# Shaping a minibinder for a bacterial alpha/beta fold hydrolase

A helical tryptophan stands out among the methionines, leucines and other side chains at this site on a bacterial alpha/beta fold hydrolase.

Target sequence, possibly a single domain: EKMVKINDVEICTECFGNPDHPALLLIMGANASMIWWDDEFCEKLAAKGRYVIRYDNRDVGRSTFYEPGKIGYTIVDMVDDAAGILDAYNIPKAHVVGMSLGGMLAQILSLKYPNRVLTATMIA

Starting minibinder, 73 residues: LKVITIPVSEDEEVDEESLKNIEIYKRKGDELILTFKLKSGKIKTITIDGKLPEIRSDKLFEAVFKSIEKLGQ

Backbone model:
Amino acid sequence: EKMVKINDVEICTECFGNPDHPALLLIMGANASMIWWDDEFCEKLAAKGRYVIRYDNRDVGRSTFYEPGKIGYTIVDMVDDAAGILDAYNIPKAHVVGMSLGGMLAQILSLKYPNRVLTATMIA
Amino acid sequence: LKVITIPVSEDEEVDEESLKNIEIYKRKGDELILTFKLKSGKIKTITIDGKLPEIRSDKLFEAVFKSIEKLGQ
């Protein structure tokens, strides 16, 4: 488990596998923690030669939350968080796999940061 | 379960100004909808089911890995 500071938020992350392998970033949907990608799923991907990273989105789990009555962030902020995680792990490019809202984030990430994304996978 | 993997195209980049005014997803039922603009001027809309699937981890792994593998990745 690794806490990552990105701008004004702190994001809880976890990795599986060999950091020399092609990276694969898992982006979860709204209101669900990173453990929805359970250990078996992450370990199977790692066993296939992926460096797997999962994380709690802002406002979820052990990541930064926001004041009542006003959402202090946008979907673009969440996309920028994903890029910031890649920076914190020194990963220049990754496969990105997103569930539900996370799938939207993965697609926008590939369009805003095309030089950071190998493929974008949406699960719905 | 629907799993779609796309390769990244350097010719399709978001117009970052359109992201400044982007409406955060709106649930109608459990649907999430997002509209933005590409640098080409095209308007793109992403619609996705916000409901989380109930699926076993081994089946999810197979779907995701095979989807990426189809692109030679």
């Amino acid at each position: 488990e690794k806490m990552v500071k990105i701008n004004d938020v702190e994001i809880c992350t976890e990795c599986f596998g060999n950091p020399d392998h092609p990276a694969l970033l898992l982006i979860m949907g709204a209101n669900a923690s990173m453990i929805w990608w359970d250990d078996e799923f992450c370990e199977k991907l790692a066993a296939k030669g992926r460096y797997v990273i999962r994380y709690d989105n802002r406002d979820v789990g052990r990541s930064t939350f926001y004041e009542p009555g006003k959402i202090g962030y946008t979907i673009v902020d969440m996309v920028d968080d994903a890029a910031g995680i890649l920076d914190a792990y020194n990963i220049p490019k990754a496969h990105v796999v997103g569930m539900s809202l996370g799938g939207m984030l993965a697609q926008i990430l590939s369009l805003k940061y095309p030089n950071r994304v190998l493929t974008a996978t949406m699960i719905a | 379960l629907k799993v779609i993997t796309i390769p990244v195209s350097e010719d399709e980049e978001v117009d970052e100004e359109s992201l400044k005014n982007i409406e955060i997803y709106k649930r109608k039922g459990d649907e999430l909808i997002l509209t933005f603009k590409l640098k080409s001027g095209k308007i793109k809309t992403i619609t996705i089911d916000g409901k989380l699937p109930e699926i076993r981890s081994d089946k999810l792994f197979e779907a995701v890995f095979k989807s990426i593998e189809k692109l030679g990745q």

All structures here are predicted, and every binding outcome is inferred from them, with nothing measured. Each variant makes a substitution in the current lead, the best binder so far, which is initially the starting sequence.

## V64I

Q: Val64, in the binder's second helix, rests against target Phe41, Val97 and Ile123. Would V64I be predicted to bind weaker or stronger?

A: Weaker, most likely. Isoleucine keeps those partners, but binder Ser57 loses its hydrogen bond to target Asp38. The extra bulk may nudge the helix.

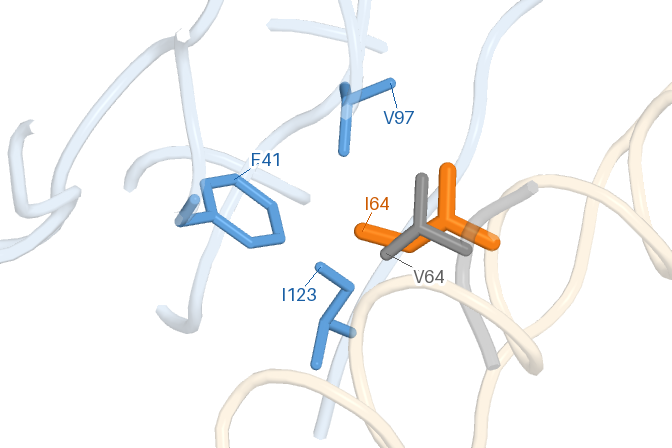
V64I, with the old side chain gray, the new one orange, and target Phe41, Val97 and Ile123 blue. Each close-up shows one of several predicted models, with close polar atoms joined by dashes; the description keeps to bonds found in a majority of the models.

## L60V

Q: On the same helix, Leu60 nestles among target Trp36, Trp37, Phe41 and Ile123. Does L60V enhance predicted binding?

A: No, it is greatly diminished. Valine only grazes Phe41 and is probably too short to fill this aromatic pocket.

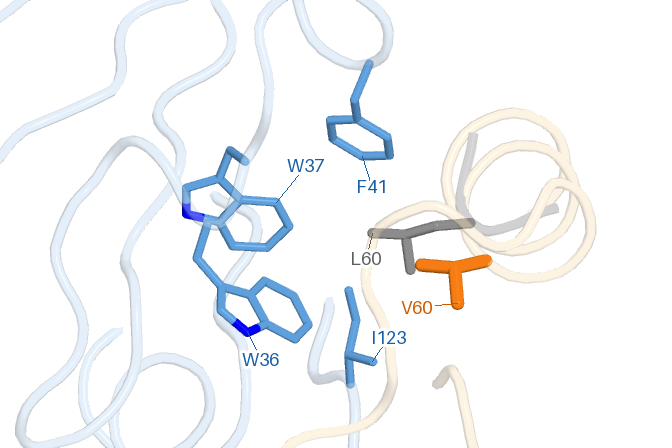
L60V beside target Trp36, Trp37, Phe41 and Ile123.

## I4M

Q: Ile4, in the binder's first strand, shares a backbone hydrogen bond with target Met122. Is it true that I4M would impair recognition?

A: Not true; predicted recognition stays steady. The bond survives, plausibly because it involves only main-chain atoms.

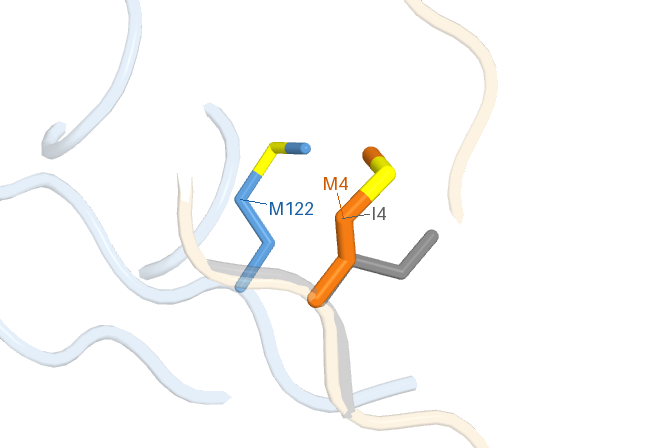
I4M beside target Met122.

## L1F

Q: The binder's N-terminal Leu1 leans on target Ile123. Should we expect weaker or stronger binding from L1F?

A: Probably neither; roughly equal. Phenylalanine merely brushes target Ile123 and Ala124, suggesting that close packing here is dispensable.

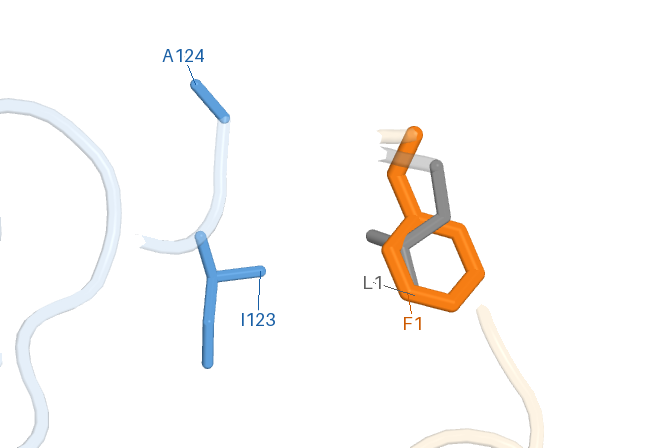
L1F beside target Ile123 and Ala124.

## E16Y

Q: Glu16, in the binder's first helix, just reaches target Lys112. Is modelled binding enhanced by E16Y?

A: No, diminished. Tyrosine lies against Lys112 and hydrogen-bonds to its backbone, while binder Val14 loses contact with that lysine. Removing a negative charge near it may outweigh the new bond.

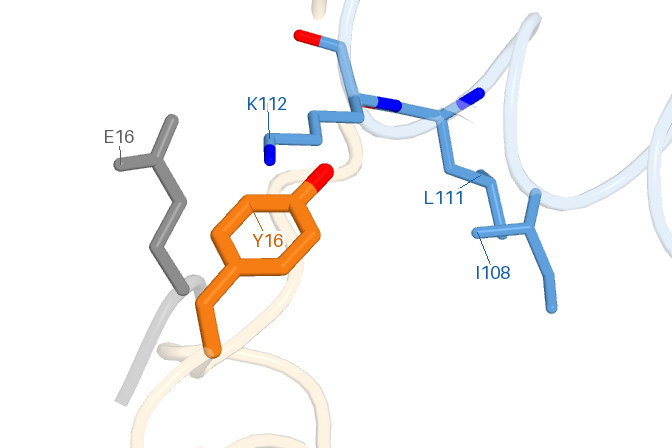
E16Y beside target Ile108, Leu111 and Lys112.

## L34I

Q: Leu34, in the binder's third strand, contacts target Met104 and Ile108. L34I would impair recognition: true?

A: Not true; predicted recognition improves, making this variant the current lead. Isoleucine keeps Met104 and gives up Ile108. Elsewhere, binder Ile4 settles against target Met122, and binder Val8 gains contact with target Ser110 and a backbone hydrogen bond to target Leu118. The different branching may seat the binder better.

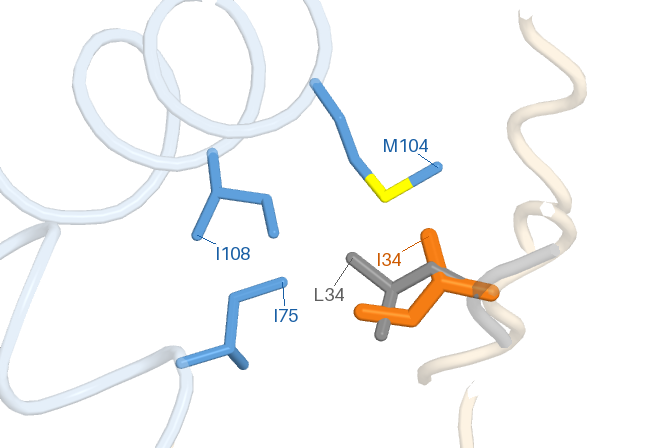
L34I beside target Ile75, Met104 and Ile108.

## L1E

Q: In the current lead, Leu1 still touches target Ile123. Would L1E make computed binding weaker or stronger?

A: Weaker, most likely. Glutamate only skims target Ala124, and binder Val8 loses its hold on target Leu118. Since phenylalanine is tolerated with little contact, charge may be the problem.

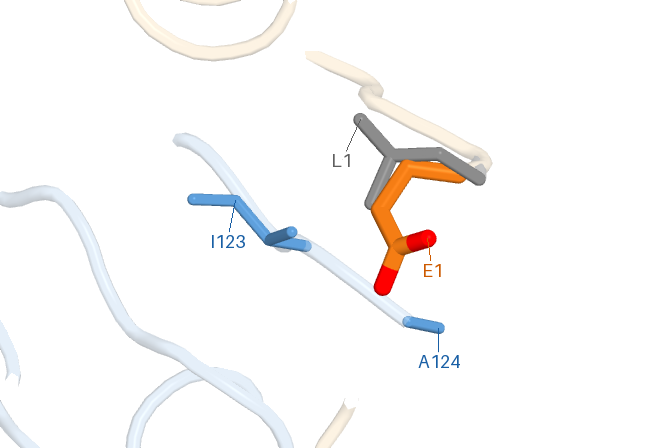
L1E beside target Ile123 and Ala124.

## E16L

Q: The binder's helical Glu16 now sits against target Lys112. Does E16L enhance predicted binding?

A: No, it is diminished. Leucine finds no lasting partner, and binder Val14 loses its backbone bond to target Leu111. Both uncharged replacements fare worse, suggesting that an acid suits the nearby lysine.

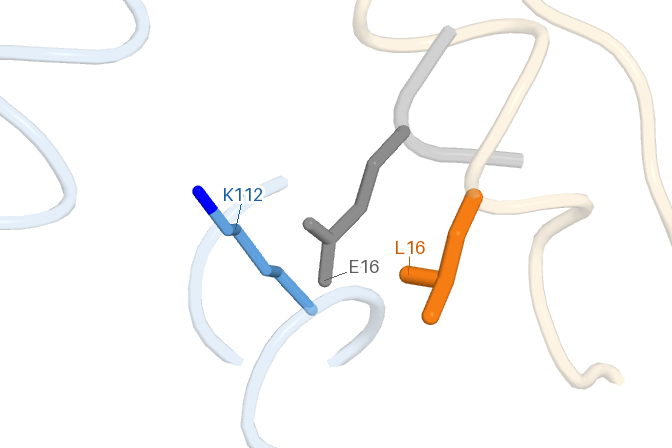
E16L beside target Lys112.

## E13K

Q: Binder loop residue Glu13 lightly touches target Leu111 and Lys112. Is it true that E13K would impair recognition?

A: Not true; modelled recognition holds steady. Lysine rests on target Pro114, while binder Val8 loses its backbone bond to target Leu118. Charge seems to matter little here.

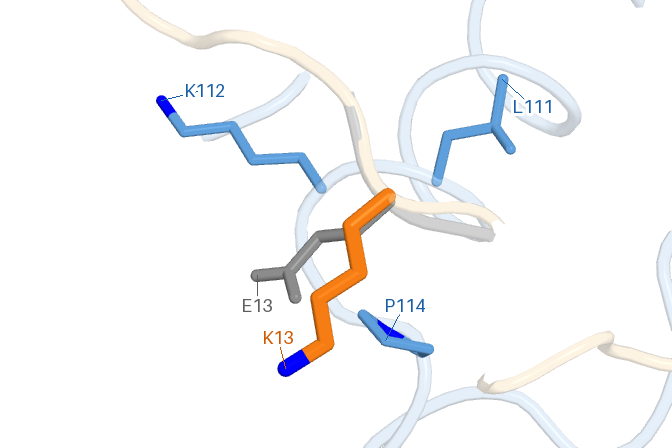
E13K beside target Leu111, Lys112 and Pro114.

## I48L

Q: Ile48, in the binder's fourth strand, fits against target Ser100, Gly103, Met104 and Ala124. Is I48L expected to bind weaker or stronger?

A: Weaker, most likely. Leucine loses Ala124, and the binder's first strand loses packing against target Ala120 and Met122. Isoleucine's shape may better bridge the target's helix and strand.

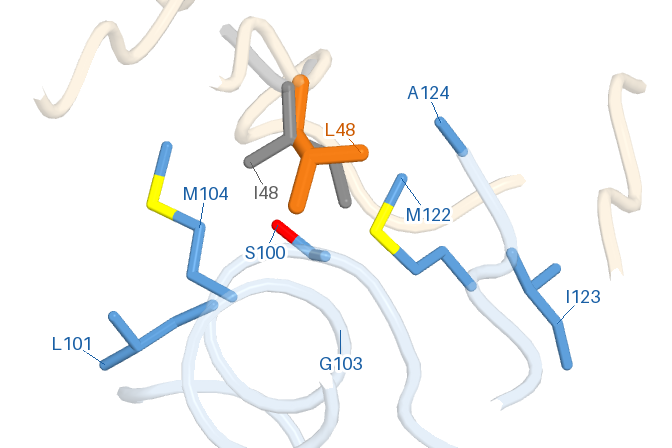
I48L beside target Ser100, Gly103, Met104 and Ala124.

## I34W

Q: Ile34, in the binder's third strand, contacts target Met104. Is computed binding enhanced by I34W?

A: No, diminished. Tryptophan retains Met104, but binder Ile4 and Val8 lose packing against target Met122 and Leu118, respectively. The large ring may shift how the binder sits.

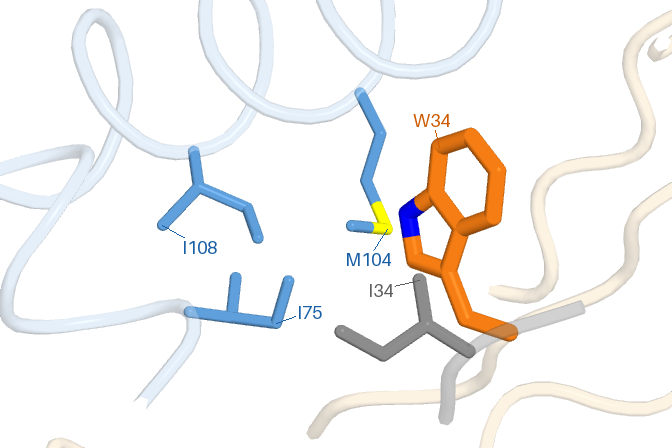
I34W beside target Ile75, Met104 and Ile108.

## F61D

Q: Phe61, in the binder's second helix, lies across target Phe41, Lys44, Leu45 and Lys48. F61D would impair recognition: true?

A: Not true; predicted recognition is about the same. Aspartate still meets the first three and forms a salt bridge with Lys48, which may compensate for the missing ring.

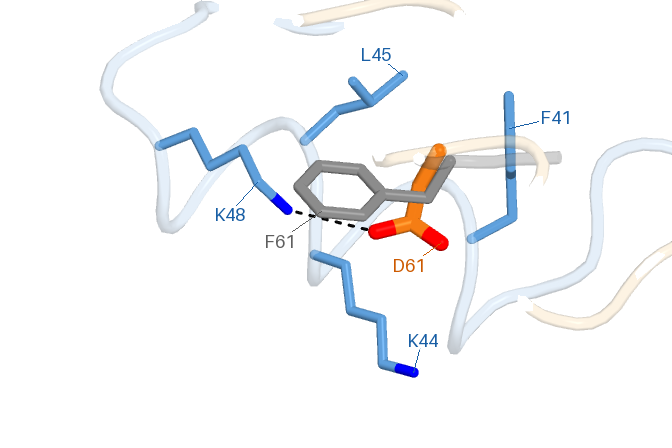
F61D beside target Phe41, Lys44, Leu45 and Lys48.

## I4E

Q: The binder's first-strand Ile4 now has both packing and a backbone bond with target Met122. Would I4E give weaker or stronger predicted binding?

A: Stronger, most likely, so I4E joins L34I in the current lead. Glutamate preserves both interactions, while binder Val8 and Glu10 lose some packing. The contacts do not explain the gain.

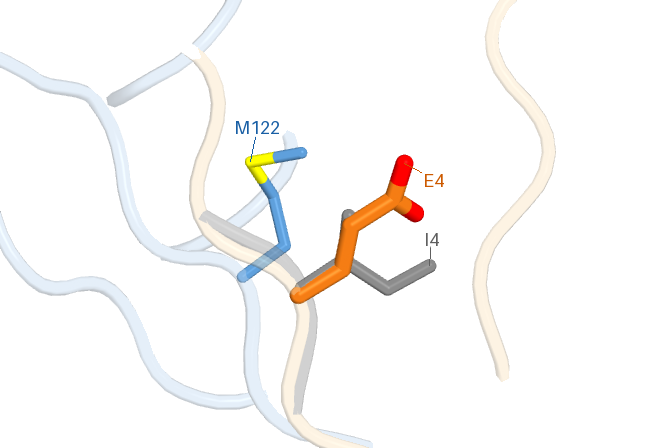
I4E beside target Met122.

## L1M

Q: Leu1, at the binder's tip, rests on target Ile123. Does L1M enhance modelled binding?

A: No, it is essentially unaltered. Methionine makes the same contact, apparently an even trade between hydrophobic side chains.

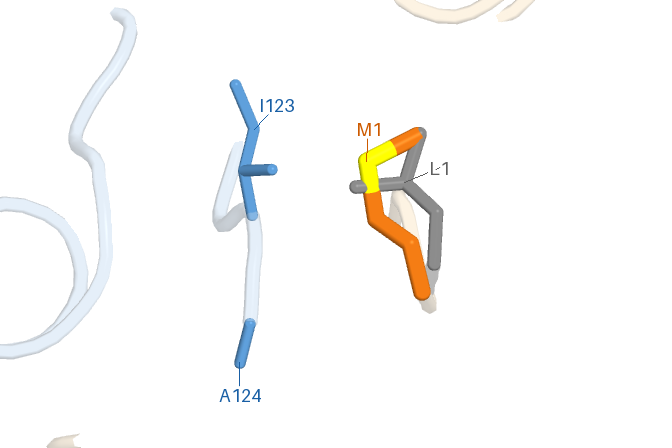
L1M beside target Ile123 and Ala124.

## P7Y

Q: Pro7, in the binder's first strand, grazes target Leu118. Is it true that P7Y would impair recognition?

A: True, predicted recognition is severely impaired. Tyrosine contacts target Thr119, while binder Thr5 loses its packing against target Thr119 and Thr121. The ring may crowd Thr5, or proline's rigidity may help shape the strand.

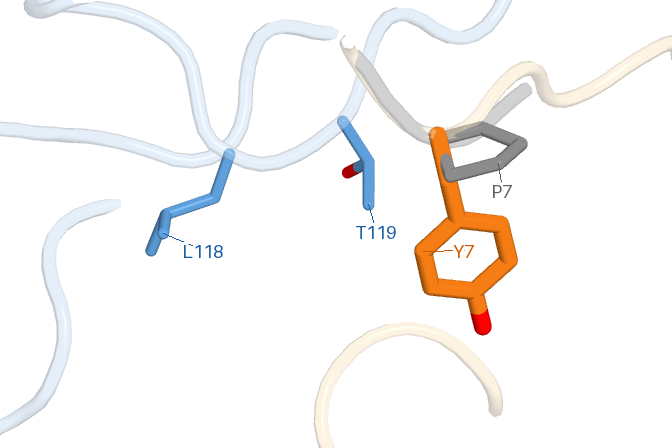
P7Y beside target Leu118 and Thr119.

## E10G

Q: Binder loop residue Glu10 makes faint contact with target Lys93. Should E10G make computed binding weaker or stronger?

A: Stronger, most likely, and the current lead takes on this substitution. Glycine only brushes target Pro114, but binder Val8 regains packing against target Ser110 and Leu118. A more flexible loop may let it settle.

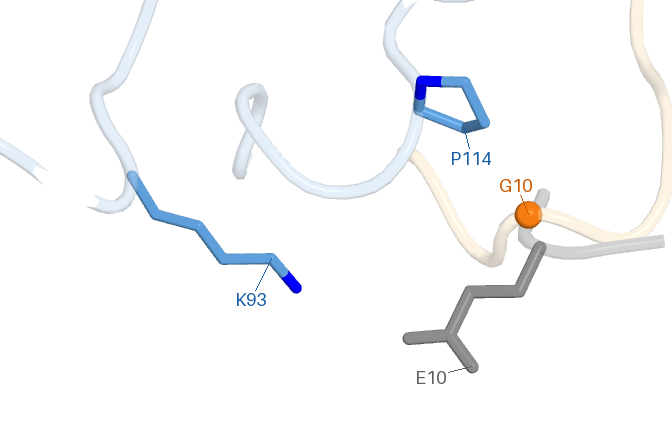
E10G beside target Lys93 and Pro114.

## L1M alongside E10G

Q: With Gly10 in place, the binder's terminal Leu1 still meets target Ile123. Is predicted binding enhanced by L1M?

A: No, essentially unaltered. Methionine again keeps that contact and seems interchangeable with leucine.

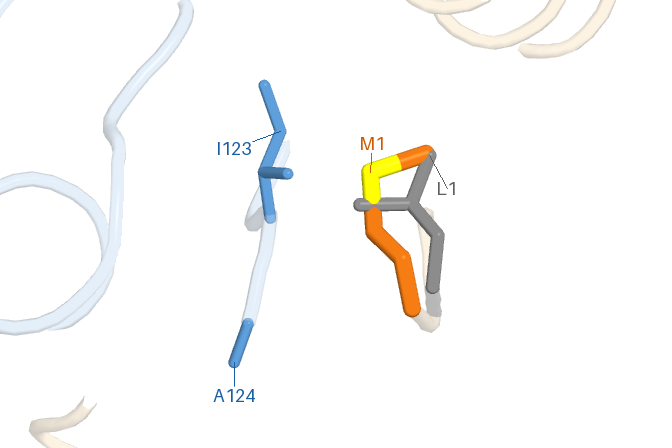
L1M beside target Ile123 and Ala124.

## L34I, I4E and E10G together

The best design carries these three substitutions. It is predicted to bind far better than the starting binder, with a confidently modelled interface.

Final sequence: LKVETIPVSGDEEVDEESLKNIEIYKRKGDELIITFKLKSGKIKTITIDGKLPEIRSDKLFEAVFKSIEKLGQ

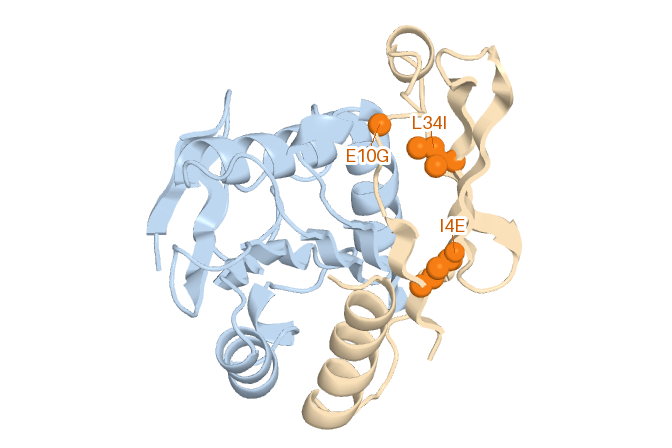
The final complex, with the target pale blue, the binder pale orange and the substituted side chains as orange spheres.

Q: What does this target want from a binder?

A: The predictions favor strand pairing supported by closely fitted hydrophobic side chains. Binder positions 2, 4, 6 and 8 make backbone hydrogen bonds with target Ala124, Met122, Ala120 and Leu118. Binder Leu60 fills the pocket by target Trp36 and Phe41, with Val64 alongside, while isoleucines at binder positions 34 and 48 cover target Met104.

Around this core, the models prefer a binder with glutamate at 4, proline at 7, glycine at 10 and glutamate at 16, facing target Lys112. Position 1 accepts leucine, methionine or phenylalanine, 13 takes either charge, and 61 takes phenylalanine or aspartate.

Above all, the predictions argue against shortening Leu60 or replacing Pro7 with a bulky aromatic. They also disfavor extra bulk at 34 or 64, leucine at 48, an acid at 1, and removing the acid at 16.